# Nanobody replacements against muconolactone delta-isomerase

The binder, a nanobody, covers a patch of muconolactone delta-isomerase from Bacteroidota where a helix lies beside strands and loops, mixing hydrophobic side chains with polar ones. All structures and outcomes here are computed, and none comes from an assay.

Target: MKIKHLQFSILFVILLFSNTIFSQSNSNKMEQSGTPKAENRIQAILTLDMENIPSNFQEIIKHEQEVVAKWKAEGILESLFLRQTKNGAVLIFKGVDEEKVKELMVTLPLYKLKKSVEYFSLIKQF

Starting binder: QVQLQESGGGLVQAGGSLRLSCAASGNVSSIIIMGWYRQAPGKEREFVAAIIFGVMRSFADSVKGRFTISRDNAKNTVYLQMNSLKPEDTAVYYCASNDGEYWGQGTQVTVSS

In silico complex, binder last:
Amino acid sequence: MKIKHLQFSILFVILLFSNTIFSQSNSNKMEQSGTPKAENRIQAILTLDMENIPSNFQEIIKHEQEVVAKWKAEGILESLFLRQTKNGAVLIFKGVDEEKVKELMVTLPLYKLKKSVEYFSLIKQF
Amino acid sequence: QVQLQESGGGLVQAGGSLRLSCAASGNVSSIIIMGWYRQAPGKEREFVAAIIFGVMRSFADSVKGRFTISRDNAKNTVYLQMNSLKPEDTAVYYCASNDGEYWGQGTQVTVSS
């Protein structure tokens, strides 16, 4: 069974991002239902109960990494952070609304260890 | 191929402390889980503690609150800090990676009353 070590595959490139605020031409924005604006994000804060981890935990983590990699490739998972003070993670989603994020989160293999999950709708400033 | 080497075992009085180390070498980038197991004479090997991605931690009920686990990423070394030791903690302690894919040779911990 191969193990992917994605934590060191990602180069930290600090991109200085200058955003100019534009007045947009008048478009009547009846946005399509379920298509979030480009600045919108959904944050999911996952807390895991790690007191009784299963004996096949490495396989569960491998499957978790495959699901996360699929979301990254689809462009819907922008960031994933491992929490330092509690067992769990913070995930930042782009291009999907909160209902879709909830559906995605329940598909994670580690979701069966969920102690809690909190969702926040955010607008990215920079 | 991963090699694991434990150190830090020994004899200690009840209530005392020991710090075990597990140094990993070889294909260390393949290691997601580092764990500690122990085996007392006449008993089956049992889980003690694990650290996952160097951050998430899990403990057996019998050691919770007394033992802590940490990782030094620069040294590829995991530490088991054992406090408030009891005679029932006497065992050979084994370091293992990735749910027991690789094992160290073990280090004896003996807690005298």

Numbering runs sequentially along each chain, not by an antibody scheme. At the start, the binder's CDR1 and CDR3 meet the target helix at Phe57, Gln58 and Ile61, while CDR2 reaches from there to target Met50, Leu82 and Asn87. Each mutant is made from, and compared with, the template: the best design so far.

## Mutant 1

With leucine in place of Ile32 and asparagine in place of Ile33, predicted binding drops sharply. These CDR1 isoleucines rest on the target helix, the first on Ile61 and the second on Phe57 and Gln58. The mutant has no reliable pose, so lost hydrophobic fit is only a possible cause.

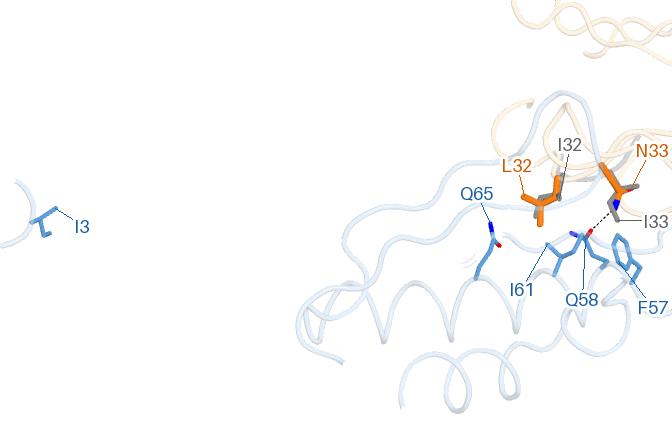
Leucine 32 and asparagine 33 near target Phe57, Gln58 and Ile61, with old side chains gray, new ones orange and target residues blue. Dashes in these pictures mark polar contacts in a single prediction; the description keeps to bonds found in a majority of the models.

## Mutant 2

Put simply, tyrosine in place of both Ile32 and Asp99 makes the binder stick far less tightly in the model. Asp99, in CDR3, hydrogen-bonds to the backbone of target Phe57 and Gln58. A bulky ring may not fit there, but no dependable pose emerges to show it.

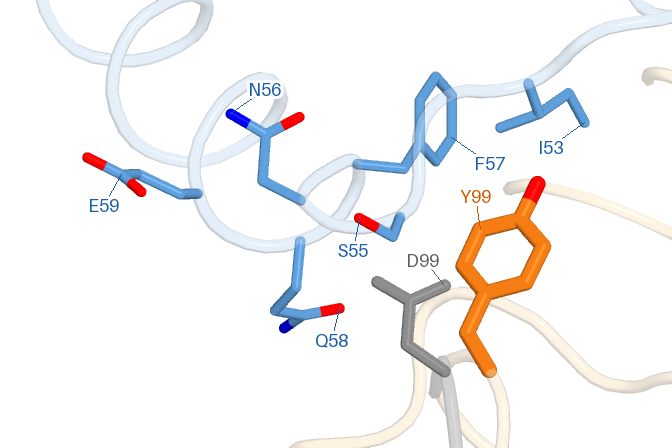
Tyrosine in place of Asp99, near target Ser55, Phe57 and Gln58.

## Mutant 3

Predicted affinity with tyrosine in place of Ser29 and glycine in place of Phe59 stands below the template's. Position 29 makes no lasting contact either way, and position 59 only grazes target Glu51. The contacts do not explain the decline, though glycine may loosen CDR2.

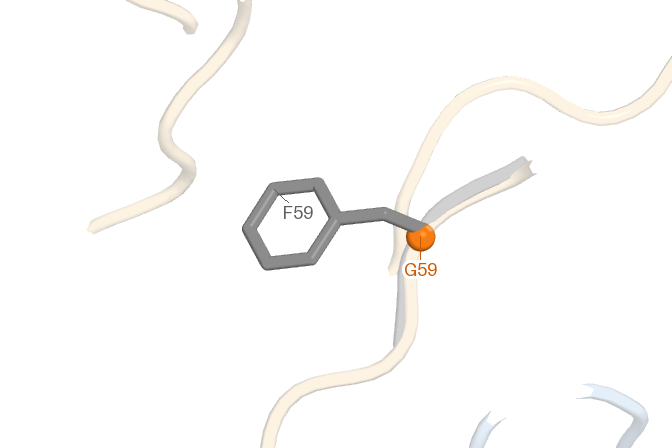
Glycine in place of Phe59, with no target residue close enough to draw.

## Mutant 4

Histidine in place of Val28 and tyrosine in place of Arg57 give a large predicted loss. Position 28 stays off the target, position 57 keeps its backbone hydrogen bond to target Asn87, and binder Val55 gains contact with target Leu82. Nothing in these contacts accounts for the loss.

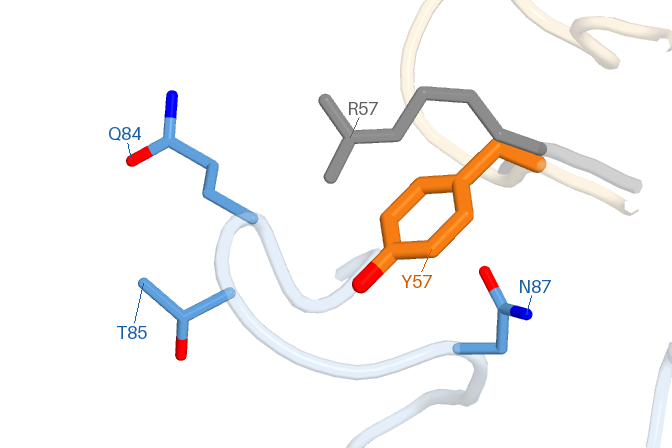
Tyrosine in place of Arg57, near target Gln84, Thr85 and Asn87.

## Mutant 5

With glutamate in place of Ile31 and glutamine in place of Asp99, binding rises in the model. Neither residue at 31 holds the target. Gln99 hydrogen-bonds to the backbone of target Pro54 and Phe57 and lies against Ser55, giving up the aspartate's contacts with Gln58. Its longer, neutral side chain can donate hydrogen bonds, which may suit exposed backbone. Both replacements enter the template.

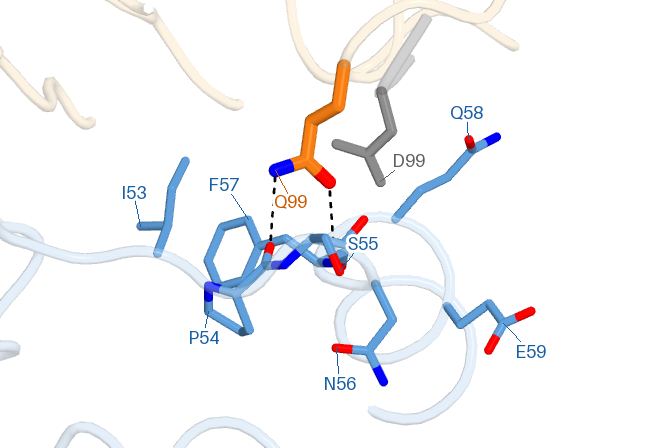
Glutamine in place of Asp99, near target Pro54, Ser55 and Phe57.

## Mutant 6

Tyrosine in place of Ile32 and leucine in place of Phe53 are predicted to make the binder stick more tightly. Where isoleucine touched only target Ile61, tyrosine spans Gln58, Ile61 and Gln65 and hydrogen-bonds to Gln65. Leu53 keeps target Ile61 but releases the phenylalanine's contacts with Gln65 and Leu82, perhaps making room for the tyrosine.

Binder Ile52 gains target Ile53, while binder Ile33 loses target Gln58 and Gln99 loses its bond to target Phe57. Both replacements are carried forward. Tyr32 also appears in mutant 2, which suggests its value depends on the accompanying residues.

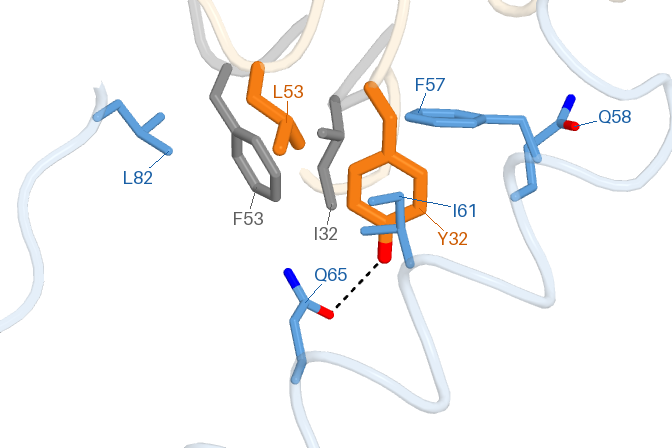
Tyrosine 32 and leucine 53 near target Gln58, Ile61, Gln65 and Leu82.

## Mutant 7

Modelled affinity with valine in place of Leu53 and serine in place of Asn98 stands far below the template's. Both shorter side chains seem to lack reach: valine only brushes target Ile61 and Leu82, and serine hardly meets Gln58. Binder Ser30 gains a backbone hydrogen bond to target Gln58, but Ile52 loses target Ile53.

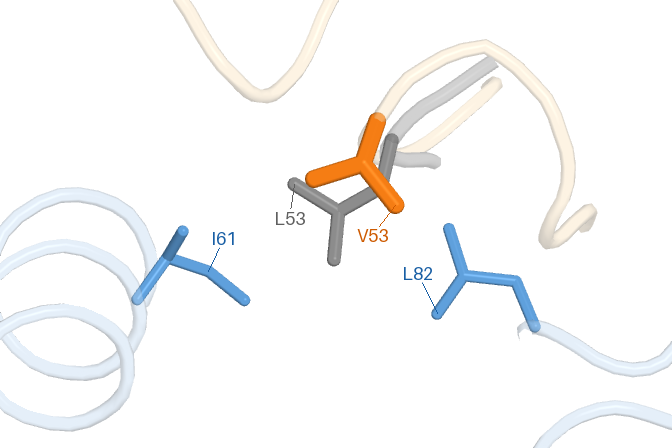
Valine in place of Leu53, near target Ile61 and Leu82.

## Mutant 8

Glycine in place of Leu53 and alanine in place of Ser58 bring a steep predicted loss, with no reliable pose. Glycine removes the side chain covering target Ile61, and alanine lacks the hydroxyl that bonds to the backbone of target Met50. Either could matter.

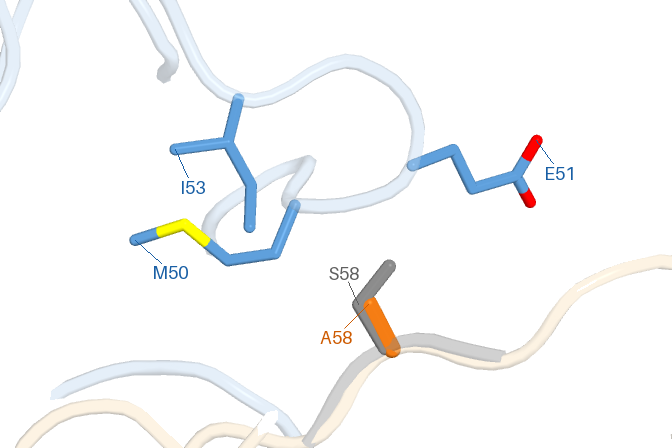
Alanine in place of Ser58, laid onto the template's pose near target Met50, Glu51 and Ile53.

## Mutant 9

With aspartate in place of Ile52 and threonine in place of Ser58, computed binding falls sharply and no pose is convincing. Ile52 sits against target Ile53 and Phe57, where burying a charge would probably be costly. Threonine keeps a hydroxyl, but its extra methyl may crowd target Met50.

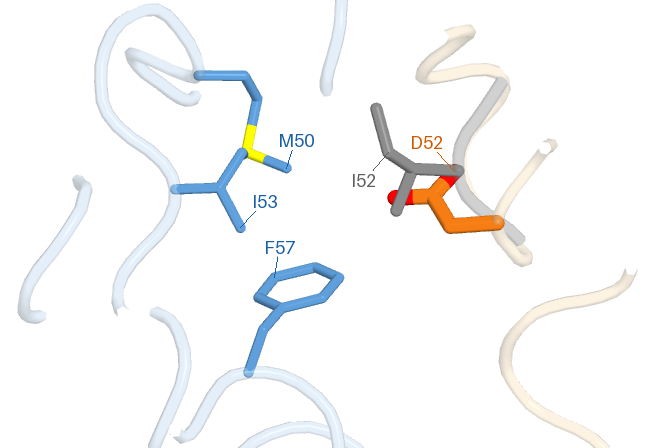
Aspartate in place of Ile52, near target Met50, Ile53 and Phe57.

## Mutant 10

Leucine in place of Ile33 and lysine in place of Val55 make the modelled binder stick much less tightly. The first reshapes the side chain on target Phe57, and the second puts a long, charged chain where valine meets target Leu82 and Gln84. Without a trustworthy pose, the cause stays open.

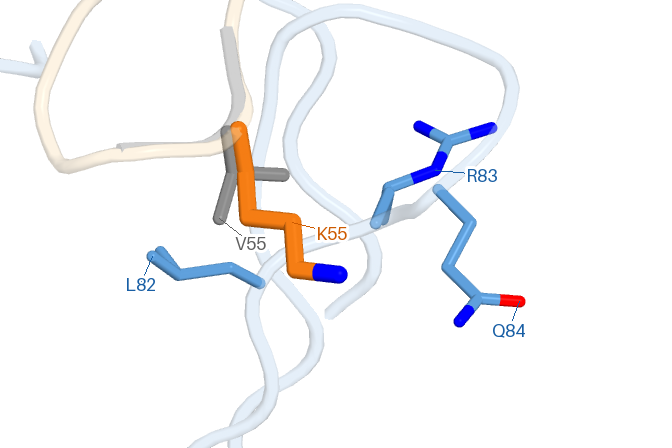
Lysine in place of Val55, near target Leu82, Arg83 and Gln84.

## Mutant 11

Predicted affinity with aspartate in place of Ile33 and glycine in place of Ser58 stands about level with the template's. Asp33 leaves target Phe57, and Gly58 only skims target Met50 and Ile53, without the serine's hydrogen bond.

The binder shifts, so that Tyr32 loses target Gln58, Ile61 and its bond to Gln65. Binder Phe47 now covers target Ile53 and Phe57, and binder Ala50 also meets Phe57. This alternative hydrophobic packing may compensate. The template is unchanged.

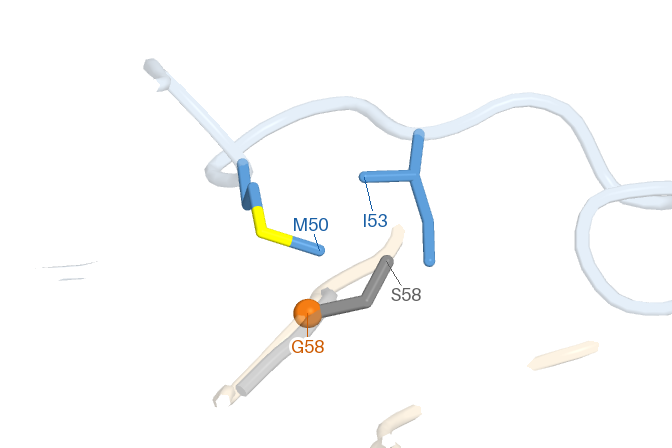
Glycine in place of Ser58 near target Met50 and Ile53, with the old binder laid onto the new pose.

## Mutant 12

Isoleucine in place of Leu53 and valine in place of Ser58 give a large computed loss and no dependable pose. Both add branching next to the backbone, which may fit poorly against target Ile61 and Met50. Valine also cannot make the serine's hydrogen bond.

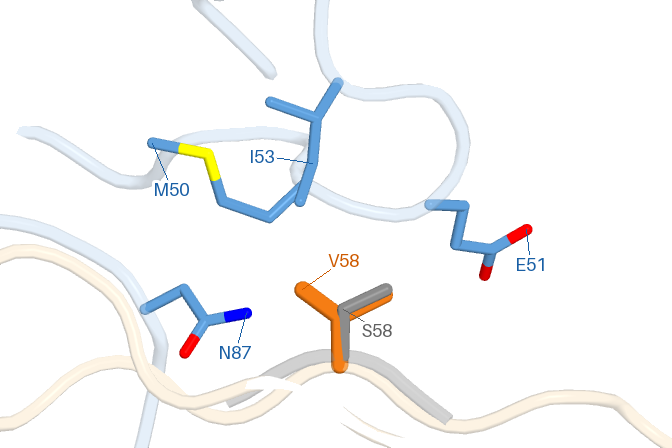
Valine in place of Ser58, laid onto the template's pose near target Met50, Ile53 and Asn87.

## Mutant 13

With leucine in place of Val55 and histidine in place of Arg57, binding drops steeply in the model. Leucine keeps target Leu82 but loses Gln84, while the backbone bond to target Asn87 survives. The pose shifts, and binder Tyr32 gains target Phe57 but loses its bond to Gln65.

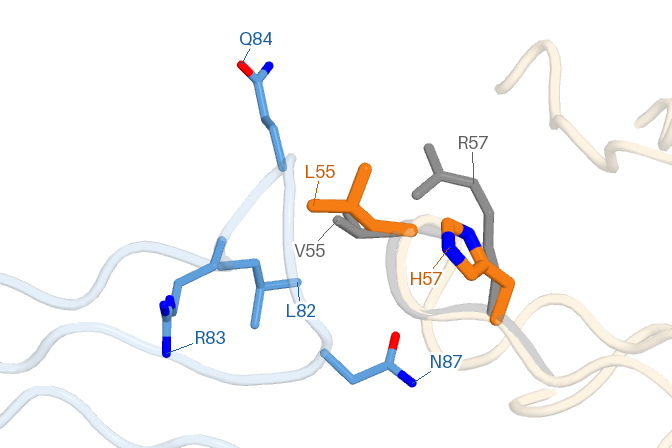
Leucine 55 and histidine 57 near target Leu82, Gln84 and Asn87.

## Mutant 14

Isoleucine in place of Leu53 and tyrosine in place of Arg57 are expected to make the binder stick far less tightly. Position 53 trades target Ile61 for Leu82, loosening its hold on the helix. Tyr57 retains the backbone bond to target Asn87, so any cost at that position is unexplained.

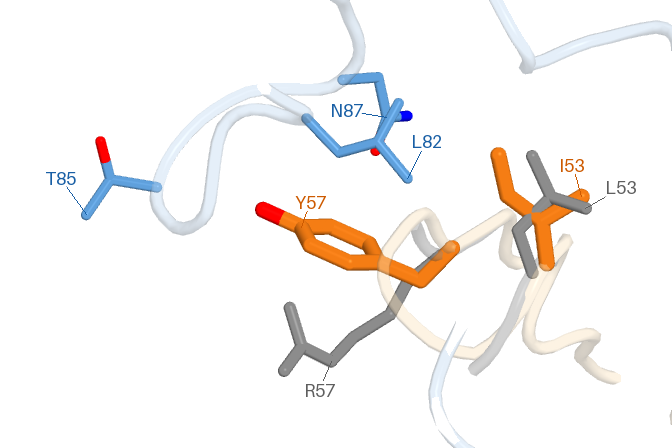
Isoleucine 53 and tyrosine 57 near target Leu82, Thr85 and Asn87, with the old binder laid onto the new pose.

## Mutant 15

Computed affinity with isoleucine in place of Val55 and histidine in place of Arg57 stands below the template's. The backbone bond to target Asn87 persists, and binder Tyr32 again swaps its Gln65 bond for contact with target Phe57. The decline is milder than in mutant 13, which differs only at position 55. Isoleucine, branched like valine, keeps both target Leu82 and Gln84, which may be why.

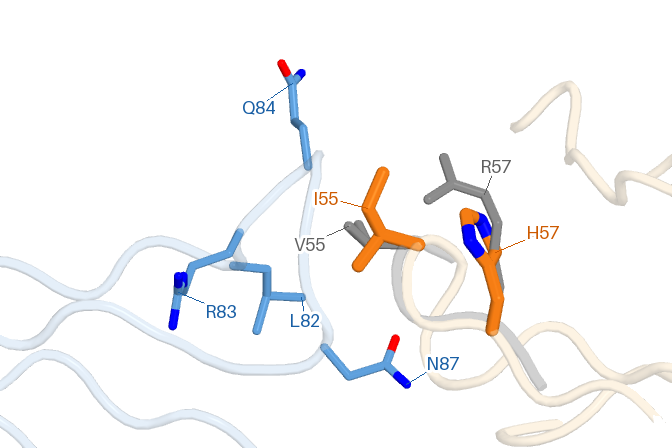
Isoleucine 55 and histidine 57 near target Leu82, Gln84 and Asn87.

## Mutant 16

Tryptophan in place of Ile33 and glutamine in place of Asn98 produce a large predicted loss. Both enlarge side chains that already touch the target helix, at Phe57 and Gln58 respectively. Crowding is plausible, but there is no reliable pose to confirm it.

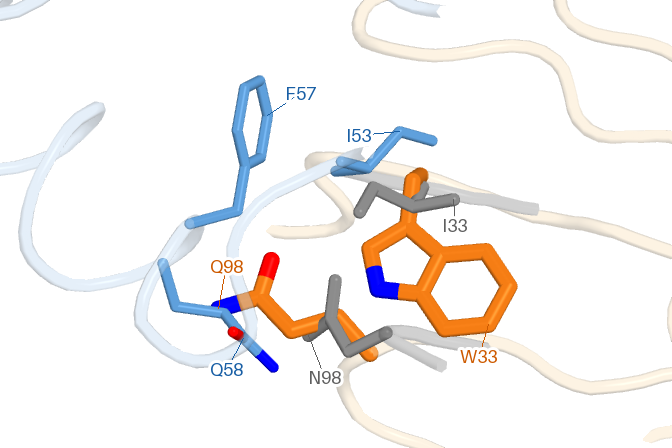
Tryptophan 33 and glutamine 98, laid onto the template's pose near target Ile53, Phe57 and Gln58.

## Mutant 17

With glutamate in place of Leu53 and histidine in place of Arg57, predicted binding falls sharply. Glutamate still touches target Ile61 and adds a hydrogen bond to Gln65, and His57 keeps the backbone bond to target Asn87. In a shifted pose, binder Tyr32 gains target Lys62, and Ile52 exchanges target Ile53 for Ile61. The new bond may not repay placing a charge against a hydrophobic side chain.

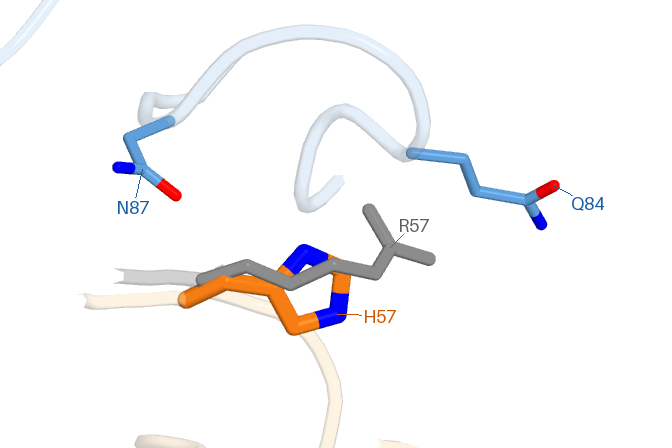
Histidine in place of Arg57, near target Gln84 and Asn87.

## What this target wants

The best design is mutant 6, which carries Glu31, Tyr32, Leu53 and Gln99. It is predicted to bind better than the start, with moderate confidence in its interface.

Final binder: QVQLQESGGGLVQAGGSLRLSCAASGNVSSEYIMGWYRQAPGKEREFVAAIILGVMRSFADSVKGRFTISRDNAKNTVYLQMNSLKPEDTAVYYCASNQGEYWGQGTQVTVSS

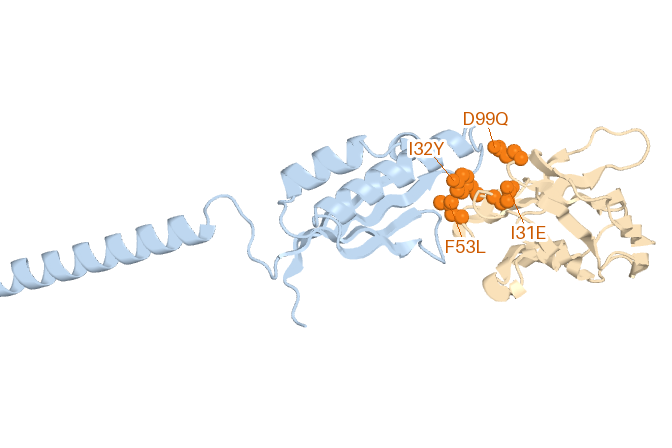
The final complex, with the target pale blue, the binder pale orange and side chains that differ from the start as orange spheres.

The predictions favor hydrophobic cover on target Ile53, Phe57 and Ile61, supplied by binder Ile33, Ile52 and Leu53, together with Tyr32, whose ring lies along the helix and whose hydroxyl can reach Gln65. Across the strands and loops, they favor a compact, branched Val55 on target Leu82 and Gln84, with binder Met56 against target Leu48, Met50 and Asn87.

Polar residues complete the modelled interface. Binder Ser58 and Gln99 bond to the backbone of target Met50 and Ile53, Asn98 rests on target Gln58, and framework Lys64 forms a salt bridge with target Glu51.

Because replacements come in pairs, single-position advice is tentative. The predictions disfavor shortening, rebranching or charging Leu53, charging positions 52 or 55, and putting a ring in place of Arg57, even though its backbone bond survives. Alanine, threonine and valine at 58 also accompany predicted losses. Ile33 and Ser58 are given up without predicted cost only in a shifted pose, where other hydrophobic residues cover target Ile53 and Phe57.